# Antibody Fv variants against a MORN repeat protein

The target is a MORN repeat variant from Dokdonia pacifica, possibly a single domain of it.

Target sequence: MERVNIEKLEGSFLDGGGEKYVYFYNGKPFTGIAVEYYYEVGNLVFGEEEYHNGYQDGWIRYYHRNGQLDTEYKNINNQTVPGTYKEYDENGVLIHGM

Starting heavy (HC) and light (LC) chains, each numbered sequentially: VH: EVQLVESGGGLVQPGGSLRLSCAASGFTLIRRHMHWVRQAPGKGLEWVASIRANTGSTSYADSVKGRFTISADTSKNTAYLQMNSLRAEDTAVYYCARDLFPRLGHLPSGFGYWGQGTLVTVSS VL: DIQMTQSPSSLSASVGDRVTITCRASQSIYDVLAWYQQKPGKAPKLLIYSADSLESGVPSRFSGSRSGTDFTLTISSLQPEDFATYYCQQLKSAPFTFGQGTKVEIK

Modelled complex:
Amino acid sequence: MERVNIEKLEGSFLDGGGEKYVYFYNGKPFTGIAVEYYYEVGNLVFGEEEYHNGYQDGWIRYYHRNGQLDTEYKNINNQTVPGTYKEYDENGVLIHGM
Amino acid sequence: EVQLVESGGGLVQPGGSLRLSCAASGFTLIRRHMHWVRQAPGKGLEWVASIRANTGSTSYADSVKGRFTISADTSKNTAYLQMNSLRAEDTAVYYCARDLFPRLGHLPSGFGYWGQGTLVTVSS
Amino acid sequence: DIQMTQSPSSLSASVGDRVTITCRASQSIYDVLAWYQQKPGKAPKLLIYSADSLESGVPSRFSGSRSGTDFTLTISSLQPEDFATYYCQQLKSAPFTFGQGTKVEIK
Repeated sequence: MERVNIEKLEGSFLDGGGEKYVYFYNGKPFTGIAVEYYYEVGNLVFGEEEYHNGYQDGWIRYYHRNGQLDTEYKNINNQTVPGTYKEYDENGVLIHGM
Repeated sequence: EVQLVESGGGLVQPGGSLRLSCAASGFTLIRRHMHWVRQAPGKGLEWVASIRANTGSTSYADSVKGRFTISADTSKNTAYLQMNSLRAEDTAVYYCARDLFPRLGHLPSGFGYWGQGTLVTVSS
Repeated sequence: DIQMTQSPSSLSASVGDRVTITCRASQSIYDVLAWYQQKPGKAPKLLIYSADSLESGVPSRFSGSRSGTDFTLTISSLQPEDFATYYCQQLKSAPFTFGQGTKVEIK
């Protein structure tokens, strides 16, 4: 799945049935993983969001600075799937989940 | 499970200072966006300040810019609002809040968790 | 700054009524809008995020919709516990402005 720095994506309002904020890459609705990095570390991943045809569709994941999963939840068509939300401490221990 | 508890409100004279605390439990503060929202007696909600924990980036309402400072202390799992040069119009209940879900692109998803508020009264 | 014009400022309704509250943004905010309910002496409670997504535990009689910069909160059949003040908030860009509120009162 293509990974693209979120700074290179462009958001746009999609008219019609969409009526949602949609991400584009190279003029096309984005399919892939949008990535953000920790600001001062460079290439250490802060977060990842999965997209299909410009909408959030799949997993959203955020990471501690040590690379361990901090937070994950799943979206389908920009809407969060109930029961998928999890938070973890720096040692991988679940501290909150729904 | 997720809880936010504000403290530090009280009566203060104009020109004075006050520091509000927002003690968080049930989640780790450093990876979240935290907000302060105030409500003057009998009035609507007014957003005051936000901090994006990933970058340390802050933003402020024009009415408080230069006088208020939002910060976070991860060792205490607590967010703060330092209020200086207080004015009568700052009188309000102050709520701390956290985003429901973080999103890339810096777009908050709604304030899903709120404390019960702490009253600040600025009066001579 | 993005202004949120909320209407009406208050309304009176009976249990069972369909209630509609609107917010208009002064510029495009896409779907980045939340709705809150607040009862006297209590903190606000999130009802709807992303214009039309219902928060967990919120009754299905609440719904949100969007047409351009116009946003609507609908309560399909008003219940006694729904008498409260309702606020919209744009979350597109700081300052994250609220509408002025709509007080829903029992007729």

All structures and binding effects described here are computed, not measured.

## HC G105Q and LC Y30W

In the starting design, the initial reference, HC Gly105 grazes target Ile6, Tyr23 and Glu36, while LC Tyr30 rests on target Phe13. With both enlarged, predicted binding is essentially unchanged, and the reference stays. The variant cannot be placed reliably, so its contacts are unknown.

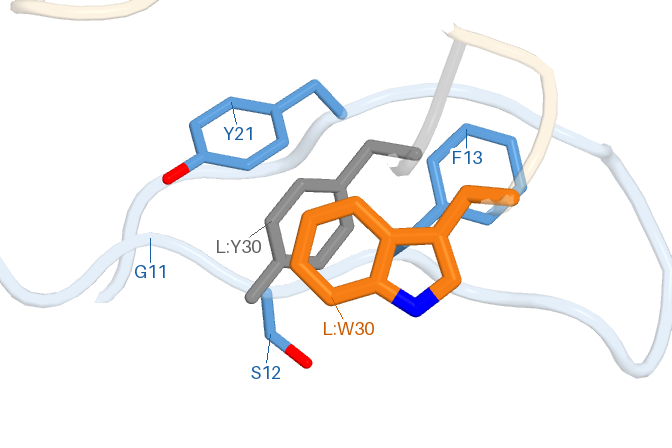
LC Y30W near target Phe13 and Tyr21, with the old side chain gray, the new one orange and target residues blue. In every panel, a dashed line is a polar contact in that particular model; the text counts only contacts that most of the models share.

## HC R103Q

HC Arg103, in CDR-H3, hydrogen-bonds through its backbone to target Tyr62. Glutamine is predicted to be neutral and is not adopted. The bond survives, presumably because it does not require the arginine side chain.

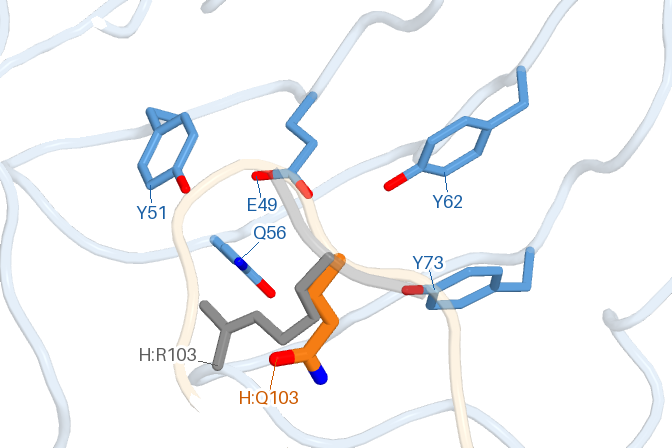
HC R103Q among target Glu49, Tyr51, Gln56 and Tyr62.

## HC N54R, F101H and P102F

HC Asn54 touches target Phe46, and HC Phe101 lies against target Tyr73, Thr80 and Tyr85. HC Pro102 contacts target Tyr62 and Tyr73, with a backbone hydrogen bond to the latter. The variant ranks worse and is dropped. Its binding mode is uncertain; a more polar ring at 101 or the loss of proline's rigidity could each contribute.

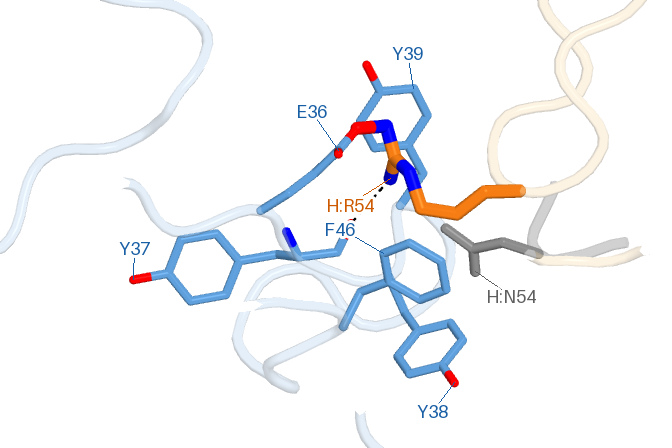
HC N54R beside target Glu36, Tyr39 and Phe46.

## HC R31H and N54Q

HC Arg31, in CDR-H1, forms a salt bridge with target Asp70, and HC Asn54, in CDR-H2, touches target Phe46. Predicted binding is improved, and this variant becomes the reference.

HC His31 hydrogen-bonds to target Tyr38, Asp70 and the Tyr63 backbone, and nestles against Phe46 and Tyr62. HC Gln54 bonds to target Glu36 and the backbone of Tyr37 and Tyr39, while leaning on Tyr39 and Phe46. Side chains that combine packing with hydrogen bonding seem to suit this aromatic, acidic surface, though neither mutation is tested alone.

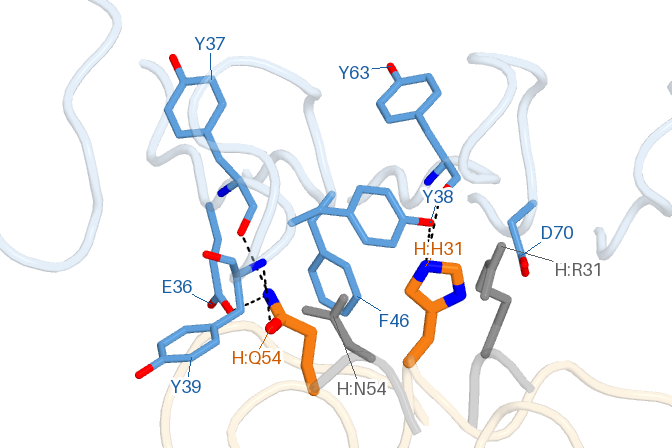
HC R31H and N54Q with target Glu36, Tyr38, Tyr39, Phe46 and Asp70.

## HC R103S, HC L104E and LC K92M

HC Arg103 bonds through its backbone to target Tyr62. HC Leu104 sits among target Ile6, Ala34 to Glu36, Gly47 to Glu49 and Tyr62, with backbone bonds to Glu49 and Tyr62. LC Lys92 touches target Phe13. The combination is predicted to be deleterious and is discarded.

LC Met92 keeps its contact, but HC Ser103 and Glu104 only skim target Glu49 and Tyr62, and HC His31 loses its bond to target Tyr38. A carboxylate may be unwelcome in a pocket already bordered by glutamates.

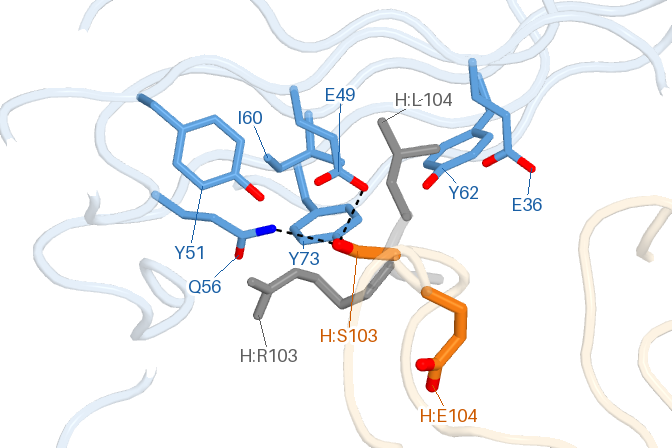
HC L104E and R103S near target Glu36, Glu49 and Tyr62.

## HC T28M, LC Y30H and LC L54M

HC Thr28 hydrogen-bonds to target Asp70, LC Tyr30 covers target Phe13 and Leu14, and LC Leu54 has no lasting target contact. Predicted binding is reduced, so the reference stands. HC Met28 cannot replace the hydroxyl's bond, LC His30 retains only Phe13, and LC Met54 remains unengaged. HC Leu104 also loses target Val35. Any of these losses may matter.

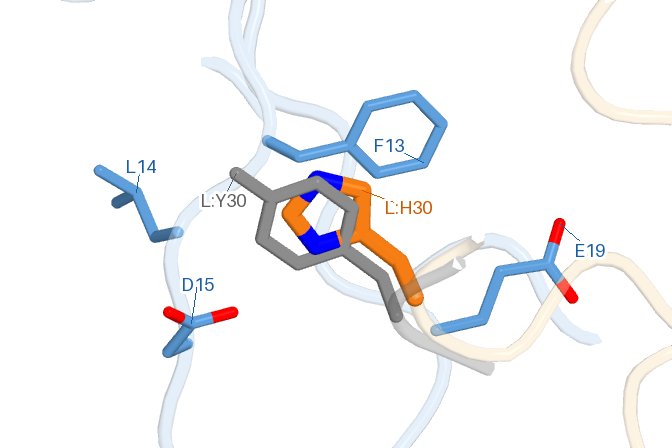
LC Y30H beside target Phe13 and Leu14.

## HC I30F and T55Y

HC Ile30 fits against target Tyr38 and Phe46, while HC Thr55 brushes target Glu36. Aromatic rings at both positions are predicted to destabilize the complex severely and are rejected. No dependable structure emerges, so crowding is only a guess.

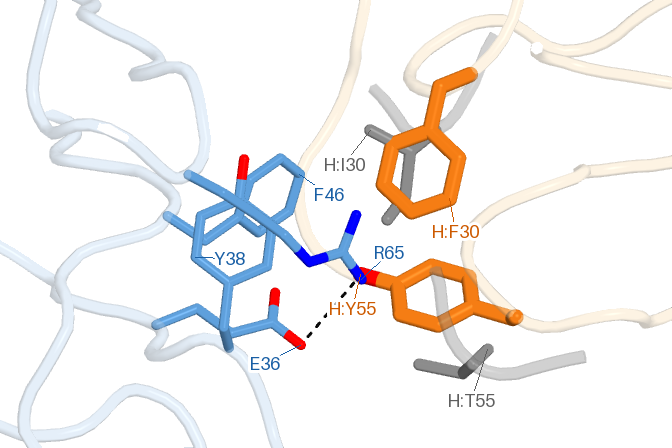
HC I30F and T55Y near target Glu36, Tyr38 and Phe46.

## HC G26Y

HC Gly26, in CDR-H1, makes glancing contact with target Glu87 and Ile95. Tyrosine is predicted to be harmless but is not kept. Its contacts are just as faint, suggesting that the ring finds little to grip.

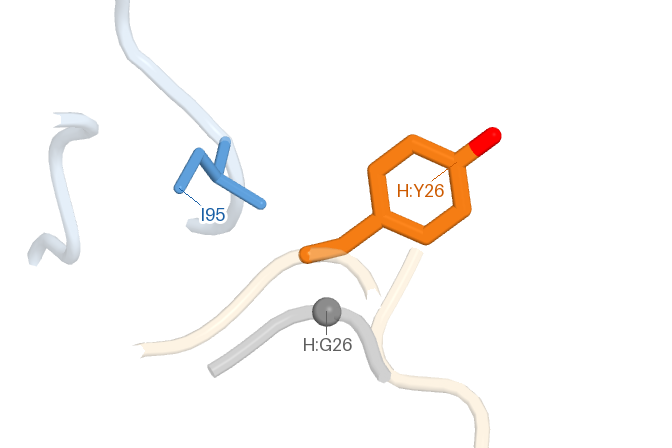
HC G26Y near target Ile95.

## HC R98P and L100I

HC Arg98 now only grazes target Tyr85 and Glu87, and HC Leu100 grazes target Tyr85 and Met98. The variant ranks about level with the reference, which stays. Neither new residue holds a target contact, while LC Ser53 gains a hydrogen bond to target Gln79. The old side chains probably contribute little here.

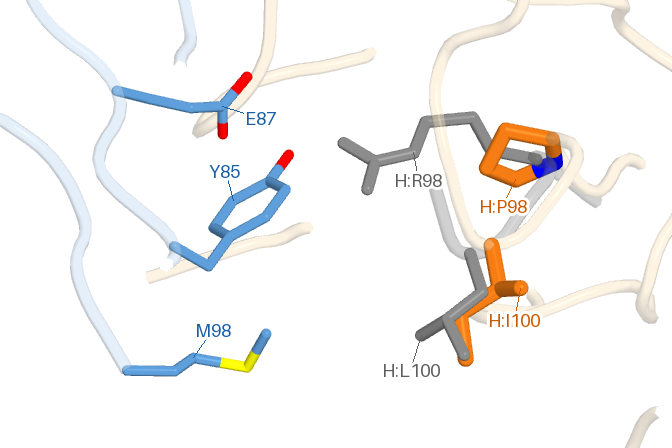
HC L100I and R98P near target Tyr85, Glu87 and Met98.

## HC R103I

HC Arg103 makes its backbone hydrogen bond to target Tyr62. Isoleucine is predicted to be harmful and is set aside. The bond persists, so the contacts do not explain the result. Since glutamine is tolerated in the starting design, a long polar side chain may suit the nearby target Glu49 and Gln56 better than a branched, nonpolar one.

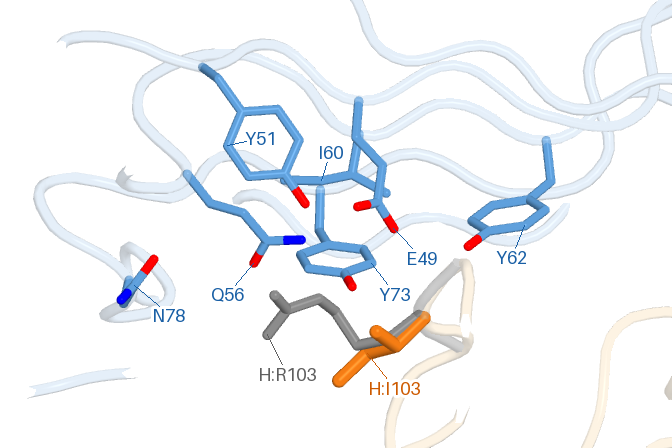
HC R103I among target Glu49, Tyr51, Gln56 and Tyr62.

## HC R52N and LC D31S

HC Arg52 forms a salt bridge with target Glu36, and LC Asp31 lightly touches target Gly18, Glu19 and Lys20. Predicted binding is sharply reduced, and neither mutation is retained. The modelled arrangement is unreliable. Losing the salt bridge is a plausible cause, but the LC mutation cannot be excluded.

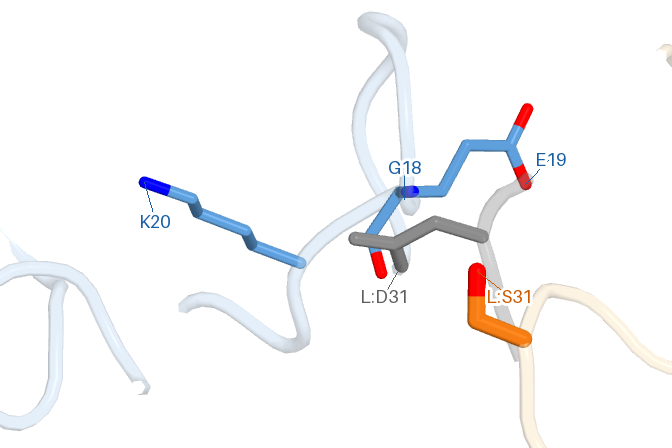
LC D31S beside target Gly18, Glu19 and Lys20.

## HC R32F, HC Q54N and LC L91V

HC Arg32 hydrogen-bonds to target Tyr85 and pairs with Glu87. HC Gln54 engages target Glu36, Tyr37, Tyr39 and Phe46, while LC Leu91 has no regular partner. Together the mutations are predicted to be neutral, and the reference remains.

HC Phe32 keeps only faint contacts, and LC Val91 gains none. HC Asn54 preserves glutamine's hydrogen bonds, though not its packing against target Tyr39. Either amide therefore appears workable at 54, and the arginine at 32 may be dispensable.

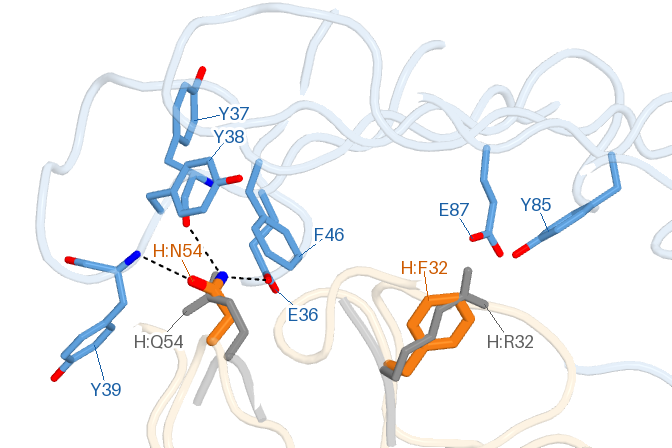
HC Q54N and R32F with target Glu36, Tyr39, Phe46, Tyr85 and Glu87.

## HC T55S

HC Thr55, in CDR-H2, just reaches target Glu36. Serine is predicted to be beneficial, and the variant becomes the reference. HC Ser55 settles against target Tyr39, perhaps because removing the methyl group allows a closer approach to the ring.

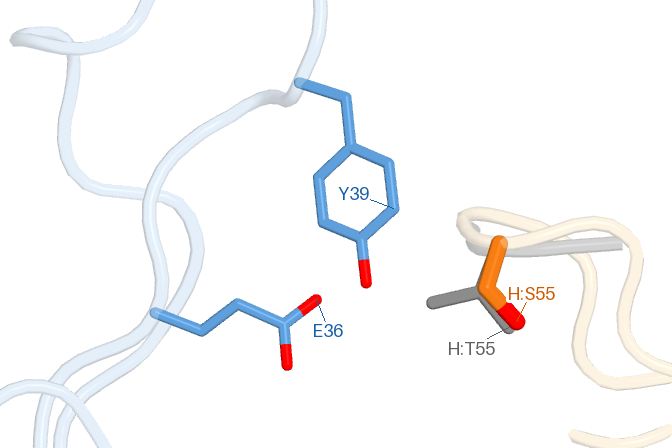
HC T55S beside target Glu36 and Tyr39.

## HC R32Y and L104P

HC Arg32 bonds to target Tyr85 and Glu87. HC Leu104 fills its pocket, with backbone bonds to target Glu49 and Tyr62. This variant ranks far worse and is abandoned. Its placement is too uncertain to assign contacts. Proline lacks a backbone NH and could distort CDR-H3, although the two mutations are not separated.

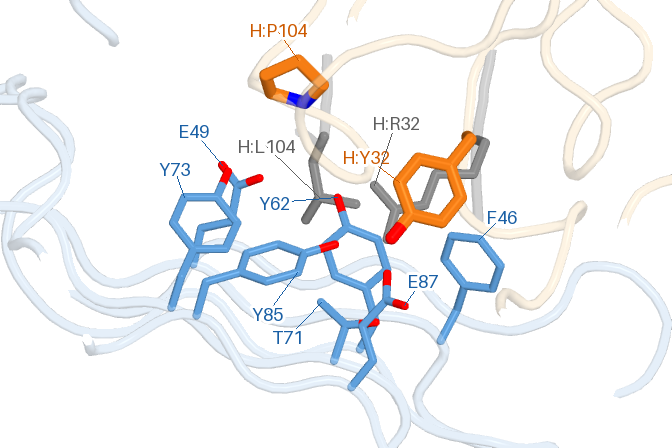
HC L104P and R32Y laid onto the reference pose, near target Glu49, Tyr62, Tyr85 and Glu87.

## HC S55D and LC K92V

HC Ser55 rests on target Tyr39, and LC Lys92, in CDR-L3, on target Phe13. The pair is predicted to be very harmful and is not carried forward. LC Val92 still touches Phe13, but HC Asp55 disengages. HC Arg103 loses a salt bridge that the reference makes with target Glu49, and HC Leu104 loses target Phe46. Both mutations make the binder more negative, which may suit this acidic target poorly.

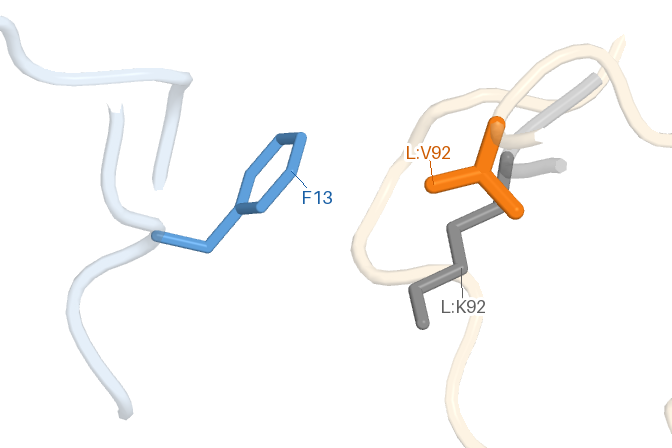
LC K92V beside target Phe13.

## HC L29F, HC S109Y and LC V32L

HC Leu29 and Ser109 make no persistent target contact, while LC Val32 touches target Phe13. These mutations are predicted to stabilize the complex greatly, giving a new reference.

HC Tyr109 lies against target Tyr73 and hydrogen-bonds to Asn75. LC Leu32 stays on Phe13, and HC Phe29 remains unengaged. The gain comes despite losing the HC His31 bond to target Asp70 and a salt bridge between HC Arg98 and target Glu87. The added tyrosine contacts offer an explanation, but no variant isolates them.

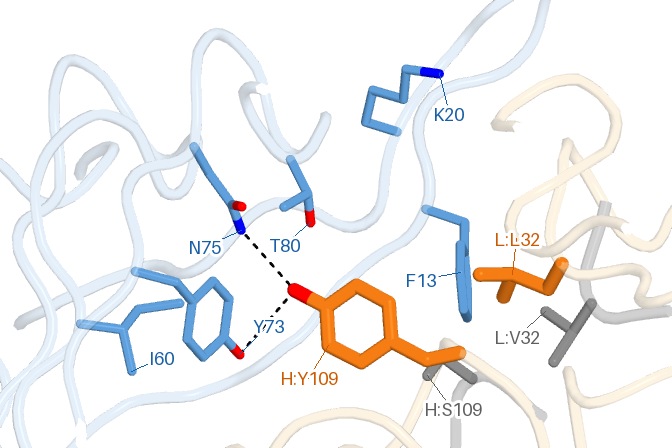
HC S109Y and LC V32L with target Phe13, Tyr73 and Asn75.

## HC S55D

HC Ser55 still rests on target Tyr39. With aspartate as the only mutation, predicted binding is greatly reduced, and serine stays. HC Asp55 makes no lasting contact, neighboring HC Gln54 loses its hold on target Tyr39, and HC Leu104 loses target Val35, although HC His31 regains its bond to target Asp70. Aspartate alone thus suffices for a large predicted penalty, possibly through repulsion from target Glu36.

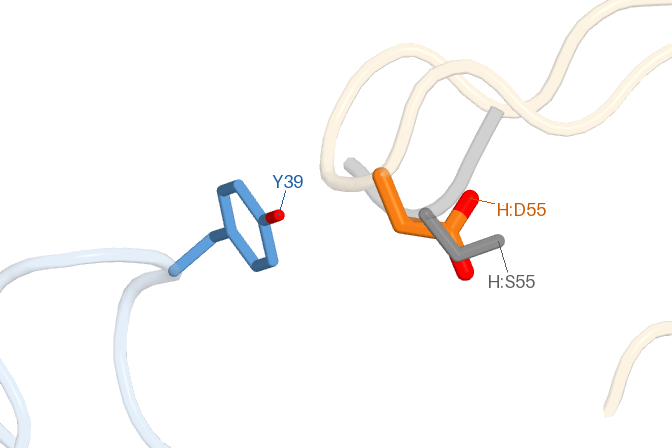
HC S55D beside target Tyr39.

## HC F101I

HC Phe101, in CDR-H3, spans target Tyr73, Thr80 and Tyr85. Isoleucine ranks much worse and is rejected. It keeps the tyrosine contacts but misses Thr80. HC Arg103 also loses a hydrogen bond to target Tyr51, and HC His106 parts from target Tyr21. The phenyl ring probably both fills this site and positions the loop.

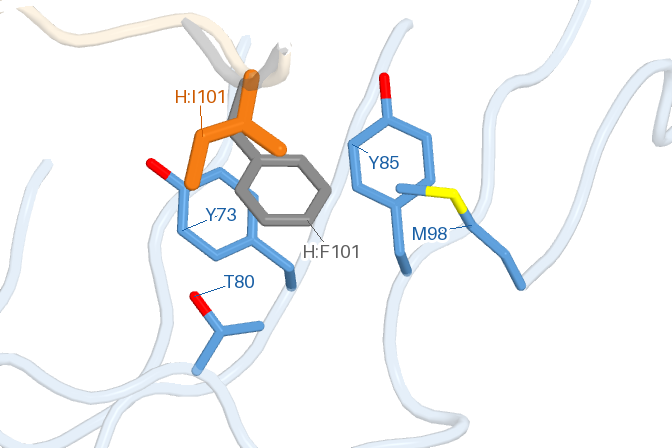
HC F101I among target Tyr73, Thr80 and Tyr85.

## Final design

The best design carries HC L29F, R31H, N54Q, T55S and S109Y, plus LC V32L. It ranks far better than the start, and its interface is predicted with confidence.

Final sequences: VH: EVQLVESGGGLVQPGGSLRLSCAASGFTFIHRHMHWVRQAPGKGLEWVASIRAQSGSTSYADSVKGRFTISADTSKNTAYLQMNSLRAEDTAVYYCARDLFPRLGHLPYGFGYWGQGTLVTVSS VL: DIQMTQSPSSLSASVGDRVTITCRASQSIYDLLAWYQQKPGKAPKLLIYSADSLESGVPSRFSGSRSGTDFTLTISSLQPEDFATYYCQQLKSAPFTFGQGTKVEIK

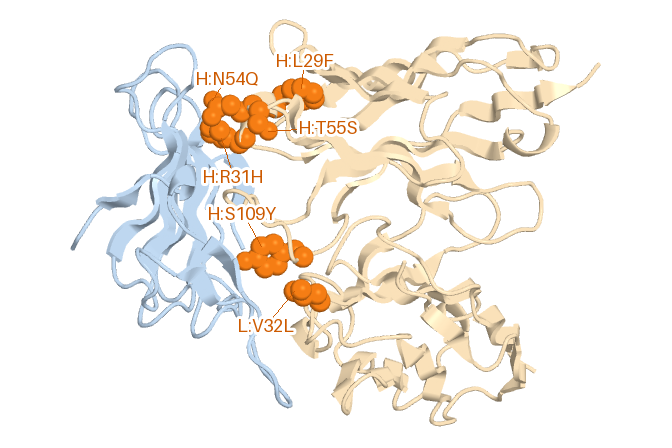
The final complex, with the target pale blue, the binder pale orange and side chains that differ from the start as orange spheres.

## What the target wants from a binder

The predictions favor a CDR-H3 that combines nonpolar packing with backbone hydrogen bonds. HC Phe101 covers target Tyr73, Thr80 and Tyr85, HC Pro102 meets target Tyr62 and Tyr73, and HC Leu104 fills the pocket between target Ile6, Glu36, Glu49 and Tyr62. HC 103 appears to prefer a long polar side chain near target Glu49. HC Tyr109, introduced alongside other mutations, extends the interface to target Asn75.

Around target Glu36, Tyr38, Tyr39, Phe46 and Asp70, the favored HC residues are threonine at 28, isoleucine at 30, histidine at 31, arginine at 52, an amide at 54 and a small, uncharged serine at 55. LC Tyr30, Leu32 and Lys92 surround target Phe13.

The clearest mutations to avoid, each predicted to be harmful alone, are HC S55D, F101I and R103I. Combined variants also argue, less directly, against glutamate or proline at HC 104, bulky rings at HC 30 and 55, and removing HC Arg52.